# Editing a minibinder for a cyclic nucleotide-binding domain-containing protein

The target, from an Actinomycetes bacterium: MGRRPSSPTPSRRATHSHRVCDHDVVGDTGRVGMDADRLKAIPLFQGLSKHQREQVSTWADEVDLEPGRHLVEQGEFAHEFFVIQEGTAEVTVDGNPVDALGPGDFFGEIALLETERRTASVVATAPLRCIVMHARDFSSMQRTMPEVAEQIHEEMRRRLADR

The starting binder: DDDDEERRRRRRRAFRFMQKLQFFLYSFRLFMRKNGLADDPDAQRVYRAFKRMMSRATRMFTRAMDDDDDFDVDDFFDQ

Backbone model:
Amino acid sequence: MGRRPSSPTPSRRATHSHRVCDHDVVGDTGRVGMDADRLKAIPLFQGLSKHQREQVSTWADEVDLEPGRHLVEQGEFAHEFFVIQEGTAEVTVDGNPVDALGPGDFFGEIALLETERRTASVVATAPLRCIVMHARDFSSMQRTMPEVAEQIHEEMRRRLADR
Amino acid sequence: DDDDEERRRRRRRAFRFMQKLQFFLYSFRLFMRKNGLADDPDAQRVYRAFKRMMSRATRMFTRAMDDDDDFDVDDFFDQ
Repeated sequence: MGRRPSSPTPSRRATHSHRVCDHDVVGDTGRVGMDADRLKAIPLFQGLSKHQREQVSTWADEVDLEPGRHLVEQGEFAHEFFVIQEGTAEVTVDGNPVDALGPGDFFGEIALLETERRTASVVATAPLRCIVMHARDFSSMQRTMPEVAEQIHEEMRRRLADR
Repeated sequence: DDDDEERRRRRRRAFRFMQKLQFFLYSFRLFMRKNGLADDPDAQRVYRAFKRMMSRATRMFTRAMDDDDDFDVDDFFDQ
């Protein structure tokens, strides 16, 4: 919980701050999420209205990774779904390159099954910025915003078919 | 080397095939939820069968990568 939505000036590293309780567990808090306008440029969300993107942004977060860092590790339980905003990543299975990802691509759809392990590792090959969503938030979206969930699902289907 | 490039293309296609299986399984689970079939015994049996297919494809793909071999989609369907 060292992450905070407040970032007054970017001259420092991402999240460093000391409050009395610096690292609240994020699980129970109403996270501010990411800026909804940043979702507009991402193909997976382009079919959503402004209001729908605002709803999605409350469940999404942004993460930045330096080259060489692992976004996910093969064999670990899959809890999160990712969409690449900027940069590139390599997909490996047992150390063997099998695919590459760039802006607009998504990964980790196996997490949406909620009981499965990662079937591949994903490693940043350039400075990487991703949108991350927890599988629980996808499940909540299916219950509370079924039209949004359906539009995202259809766009995922379309993009996978084109691959 | 042309053989290496062809091997990389085959591995990418196989991996993308596996991703499509994962998405299909998710889509089927979503279909079950939308139609009130999440607890239906017949629907659950079909879901488990698809899940077994996905698991088999994953094991075949992983074994092929470990043996420096190729995953064969036709062999997967022939059982």

All structures and binding effects here are computed predictions, not experimental measurements.

## Design 1

The starting binder is the reference, the best design so far. Its first helix carries Arg16, which pairs with target Asp99 and touches Arg163, and Arg29, which bonds to target Glu114 and the Leu113 backbone. Do R16Q and R29N reduce its hold?

Yes, the predicted hold is reduced. Gln16 keeps only Arg163 and Asn29 has no lasting partner. The lost salt bridges are the likely cost.

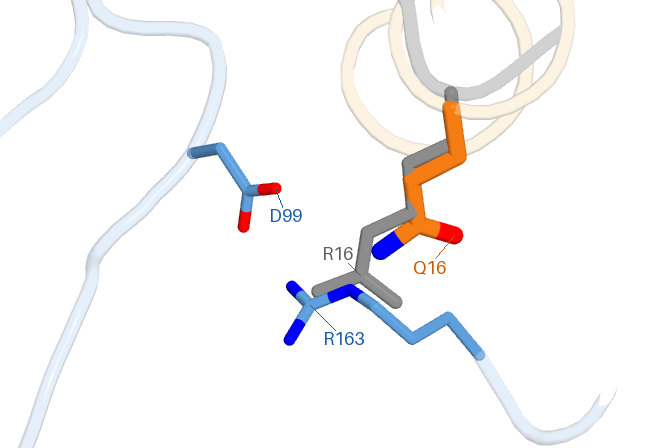
R16Q beside target Asp99 and Arg163, with the old side chain gray, the new one orange and target residues blue. Only one of the repeated predictions is pictured each time, with dashes for its possible hydrogen bonds; a bond that most other predictions lack is treated as absent in the text.

## Design 2

Binder Phe23 lies against target His153, Met156, Arg157 and Leu160, while Phe61, on the second helix, touches Val93. Tighter or looser after F23Q and F61I?

Much looser, in the prediction. Gln23 keeps those neighbours and hydrogen-bonds to His153, but Ile61 loses touch. A polar bond probably cannot repay the loss of aromatic surface.

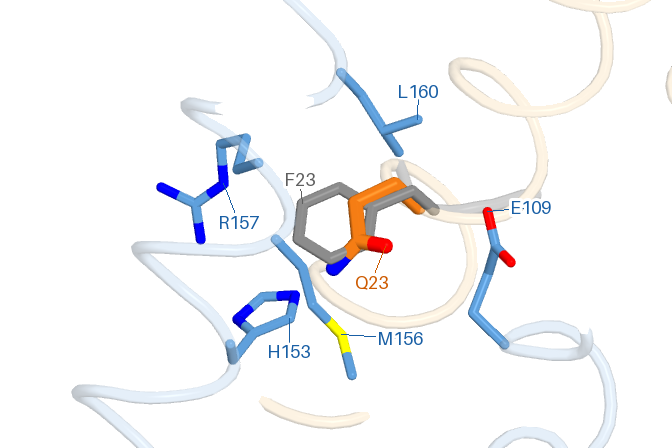
F23Q among target His153, Met156, Arg157 and Leu160.

## Design 3

Binder Ser27 hydrogen-bonds to target His153, and Met65 rests on Asn96 and Val98. Do S27I and M65R raise, lower or preserve binding?

They roughly preserve predicted binding. Ile27 leans on His153 and Arg65 makes no consistent contact, suggesting that neither original interaction is essential.

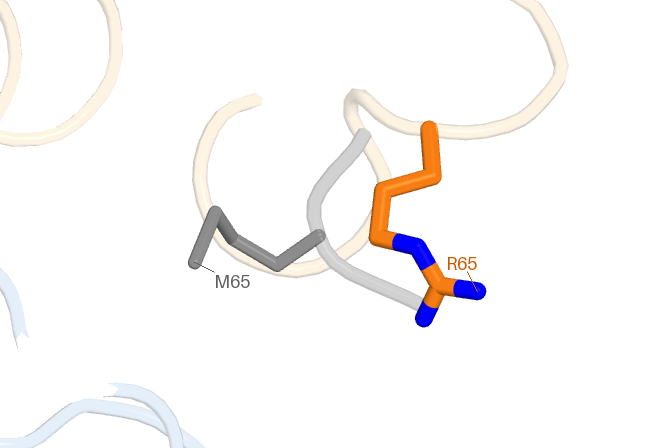
M65R, with the old binder overlaid on the new pose and no target residue near enough to draw.

## Design 4

Binder Lys20 bonds to the backbone of target Arg163, and Leu25 touches Leu113. Do K20P and L25V raise binding?

They don't; computed binding falls sharply. Pro20 meets Leu160, while the shorter Val25 no longer reaches the target. Proline lacks a backbone NH and may also distort the first helix.

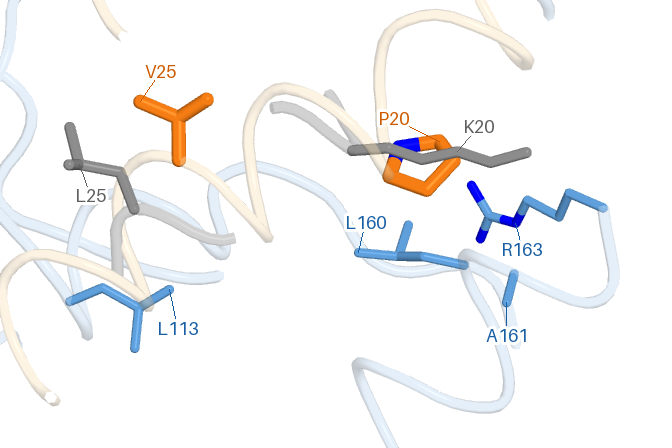
K20P and L25V with target Leu113, Leu160, Ala161 and Arg163.

## Design 5

Binder Phe23 covers the target patch from His153 to Leu160, and Asp66 sits near the like-charged Asp94. Do F23V and D66A weaken the hold?

Yes, the modelled hold weakens. Val23 gains Glu109 but loses Met156, and Ala66 is out of contact. Valine is probably too small for this patch, outweighing any relief from charge repulsion.

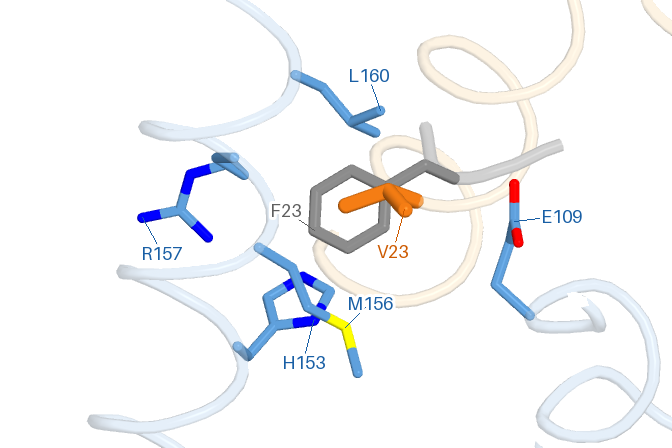
F23V with target Glu109, His153, Met156, Arg157 and Leu160.

## Design 6

Binder Phe23 and Leu30 both touch target His153, and Leu30 also meets Gln142. Is binding tighter or looser with F23E and L30K?

Far looser, by prediction. The binder cannot be placed reliably, so no new contacts can be read. Burying charges in place of hydrophobic side chains is plausibly too costly.

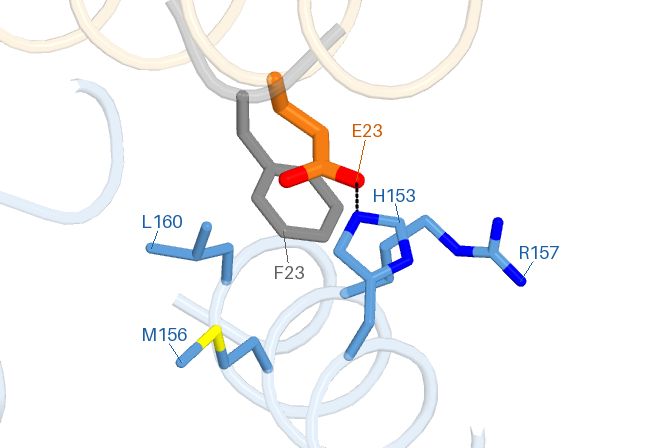
F23E with target His153, Met156, Arg157 and Leu160.

## Design 7

Binder Gln19 hydrogen-bonds to target Glu109 and Arg163, and Lys51, on the second helix, pairs with Glu116. Do Q19W and K51H raise, lower or preserve binding?

They lower predicted binding. Trp19 still bonds to Glu109 and spreads over Phe106, Phe107, Leu160 and Arg163, but His51 loses the salt bridge. That loss may outweigh the added packing.

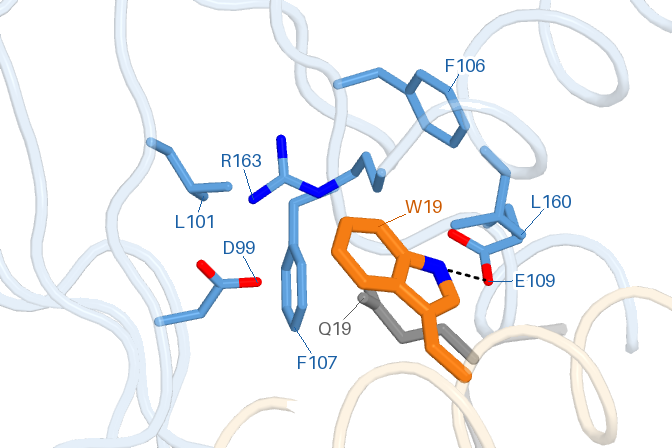
Q19W with target Phe106, Phe107, Glu109, Leu160 and Arg163.

## Design 8

Binder Gln19 and Lys20 both bond to target Arg163, and Gln19 also reaches Glu109. Can Q19N and K20Y raise binding?

No, computed binding drops. Asn19 bonds to the Phe106 backbone and touches Phe107, while Tyr20 meets Leu160. The original bonds vanish, as do others to target Thr119 and Gln142, which likely explains the drop.

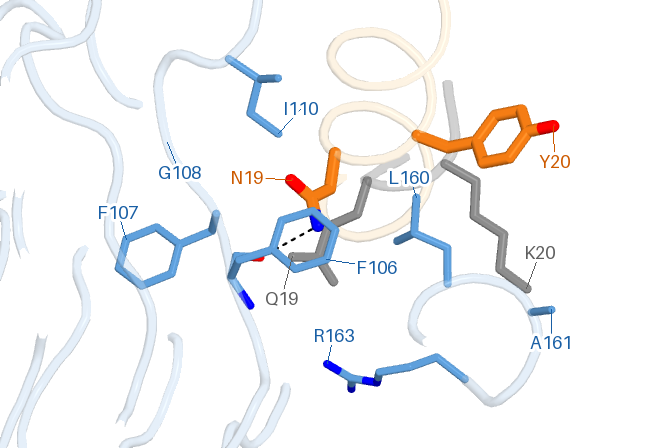
Q19N and K20Y near target Phe106, Phe107, Leu160 and Arg163.

## Design 9

Binder Leu30 sits against target Gln142 and His153, and Met65 against Asn96 and Val98. Do L30F and M65V reduce the hold?

No, the predicted hold becomes firmer, and this design becomes the reference. Phe30 extends to Ala149 and Glu150 and adds a backbone hydrogen bond with Gln142, while Val65 keeps methionine's partners. The ring probably fills this site better, though neither edit is tested alone.

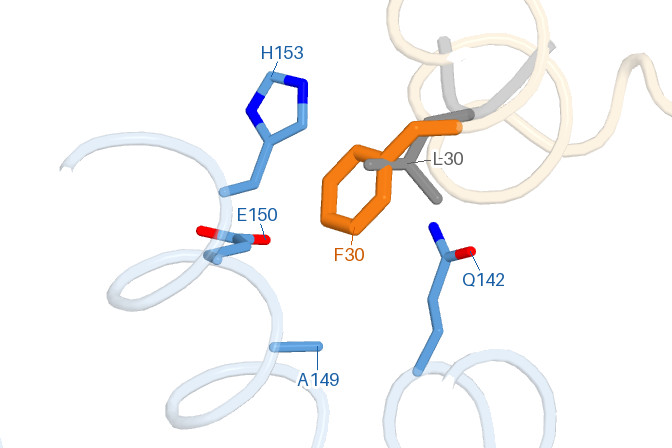
L30F among target Gln142, Ala149, Glu150 and His153.

## Design 10

Binder Gln22 touches target Ile110 and bonds to Thr119, while Asp66 lies against Asp94. Tighter or looser after Q22N and D66N?

Neither, really, in the prediction, so the reference stays. Asn22 keeps Ile110 but loses Thr119, and Asn66 replaces repulsion with a hydrogen bond to Asp94. The effects may cancel.

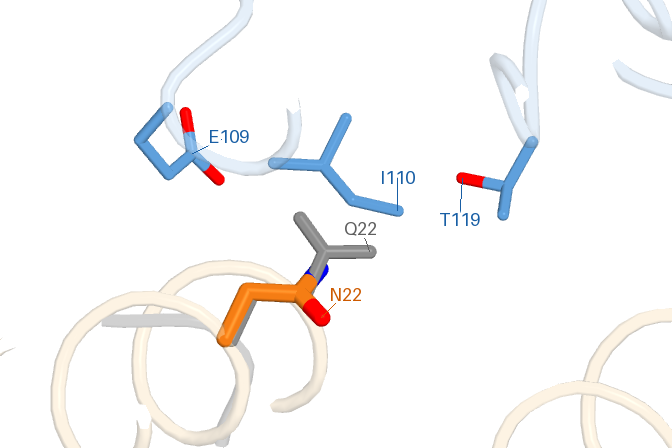
Q22N with target Glu109, Ile110 and Thr119.

## Design 11

Binder Arg12 touches target Asp99, and Phe23 covers His153, Met156, Arg157 and Leu160. Do R12S and F23W raise, lower or preserve binding?

They about preserve modelled binding, and neither is kept. Ser12 bonds to Asp99 and, backbone to backbone, to Val98. Trp23 covers the same patch, which apparently accepts either large ring.

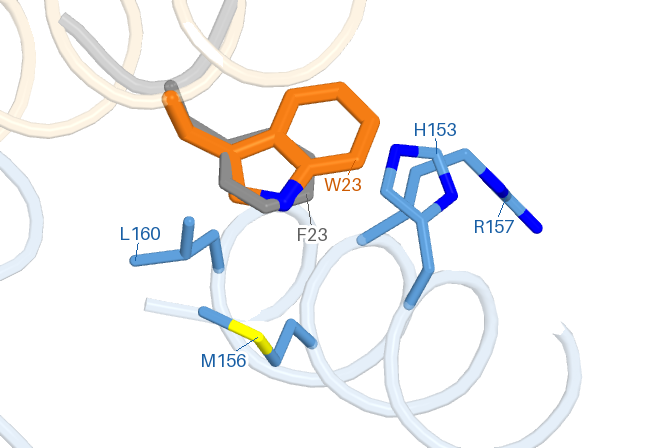
F23W against target His153, Met156, Arg157 and Leu160.

## Design 12

Binder Arg16 pairs with target Asp99, and Phe30 nestles among Gln142, Ala149, Glu150 and His153. Do R16E and F30Q raise binding?

They don't; predicted binding falls steeply. Glu16 brings a negative charge toward Asp99, and Gln30 only grazes Gln142. Repulsion and lost packing probably both contribute.

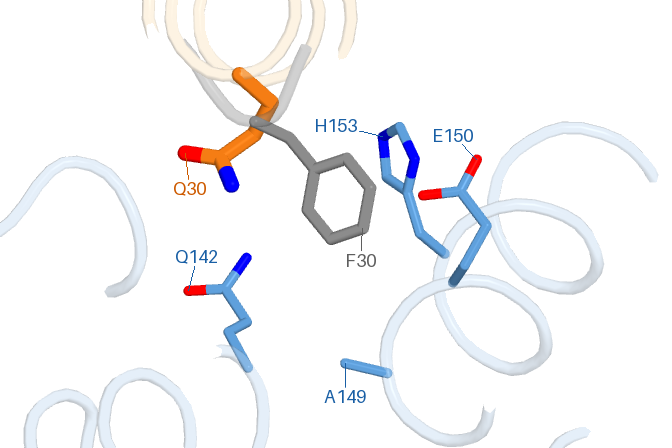
F30Q with target Gln142, Ala149, Glu150 and His153.

## Design 13

Binder Ser27 bonds to target His153, which Phe30 also touches, along with Gln142, Ala149 and Glu150. Do S27Y and F30S loosen the hold?

Yes, the computed hold loosens. Tyr27 lies along Arg157 and bonds to it, but Ser30 merely brushes Leu113, and binder Phe23 loses His153. Vacating the ring's site is the likeliest cause.

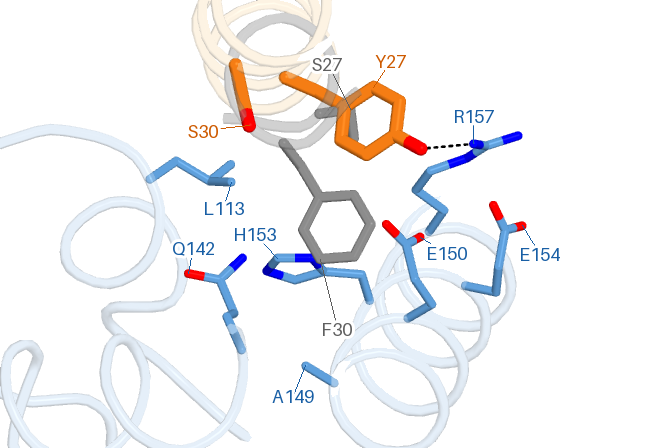
S27Y and F30S with target Leu113, Gln142, His153 and Arg157.

## Design 14

In the reference, binder Gln19 only skims target Asp99, Phe107, Glu109 and Arg163, while Tyr26 rests on Leu112 and His153. Tighter or looser after Q19D and Y26M?

Much looser, as modelled. Asp19 pairs with Arg163 but sits near the like-charged Glu109. Met26 touches Glu109, Leu112 and Leu113 but leaves His153, and binder Arg29 loses its bonds to the target backbone. Both the charge clash and the missing ring may matter.

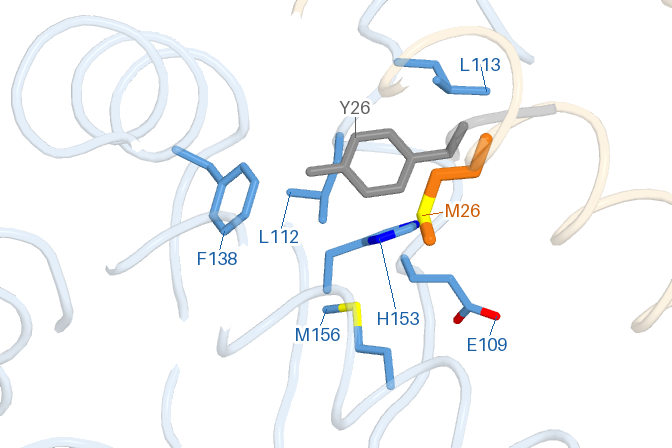
Y26M with target Glu109, Leu112, Leu113 and His153.

## Design 15

Binder Phe15 lies on target Val91, Val98, Asp99 and Ala120, and Gln19 makes only glancing contacts around Glu109. Do F15W and Q19R raise, lower or preserve binding?

They raise predicted binding, giving a new reference. Trp15 adds Val93. Arg19 pairs with Glu109, bonds to the Phe106 backbone and touches Leu160, despite the like-charged Arg163 nearby. Broader hydrophobic cover and the salt bridge plausibly both help.

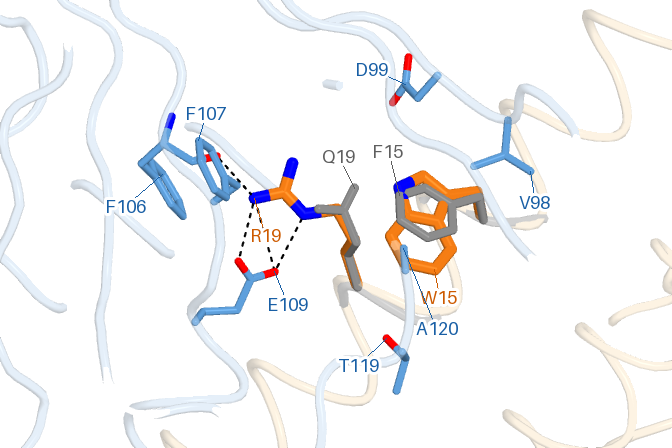
F15W and Q19R with target Val98, Asp99, Phe106, Glu109 and Ala120.

## Which design comes out best?

Design 15 has the best predicted binding, carrying F15W, Q19R, L30F and M65V.

Its sequence: DDDDEERRRRRRRAWRFMRKLQFFLYSFRFFMRKNGLADDPDAQRVYRAFKRMMSRATRMFTRAVDDDDDFDVDDFFDQ

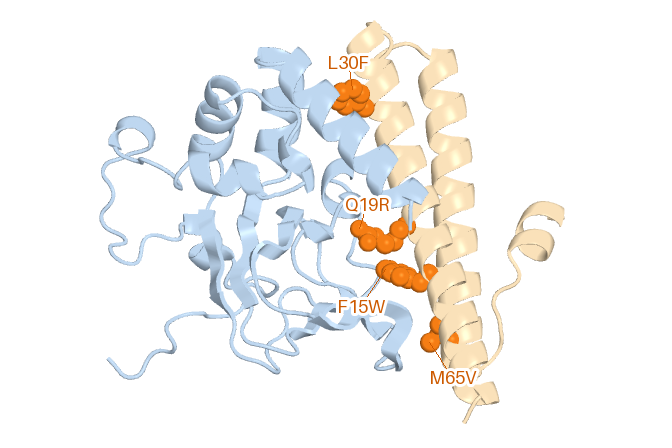
The final complex, with the target pale blue, the binder pale orange and side chains changed from the start as orange spheres.

## What does this target want from a binder?

Because edits came in pairs, single-position preferences are inferences. The predictions favor large aromatics along the binder's first helix: tryptophan at 15 over the target's valine-rich strands, phenylalanine or tryptophan at 23 against His153 through Leu160, and phenylalanine at 30 between Gln142 and His153. Tyr26 and Leu25, against target Leu112 and Leu113 respectively, appear worth keeping.

They also favor positive charges facing the target's acids: binder Arg16 with Asp99, Arg19 with Glu109, Arg29 with Glu114 and Lys51 with Glu116. Binder positions 12, 22, 27, 65 and 66 seem more forgiving.

They disfavor small, polar or charged residues at binder positions 23 and 30, acids at 16 and 19, and proline within the first helix.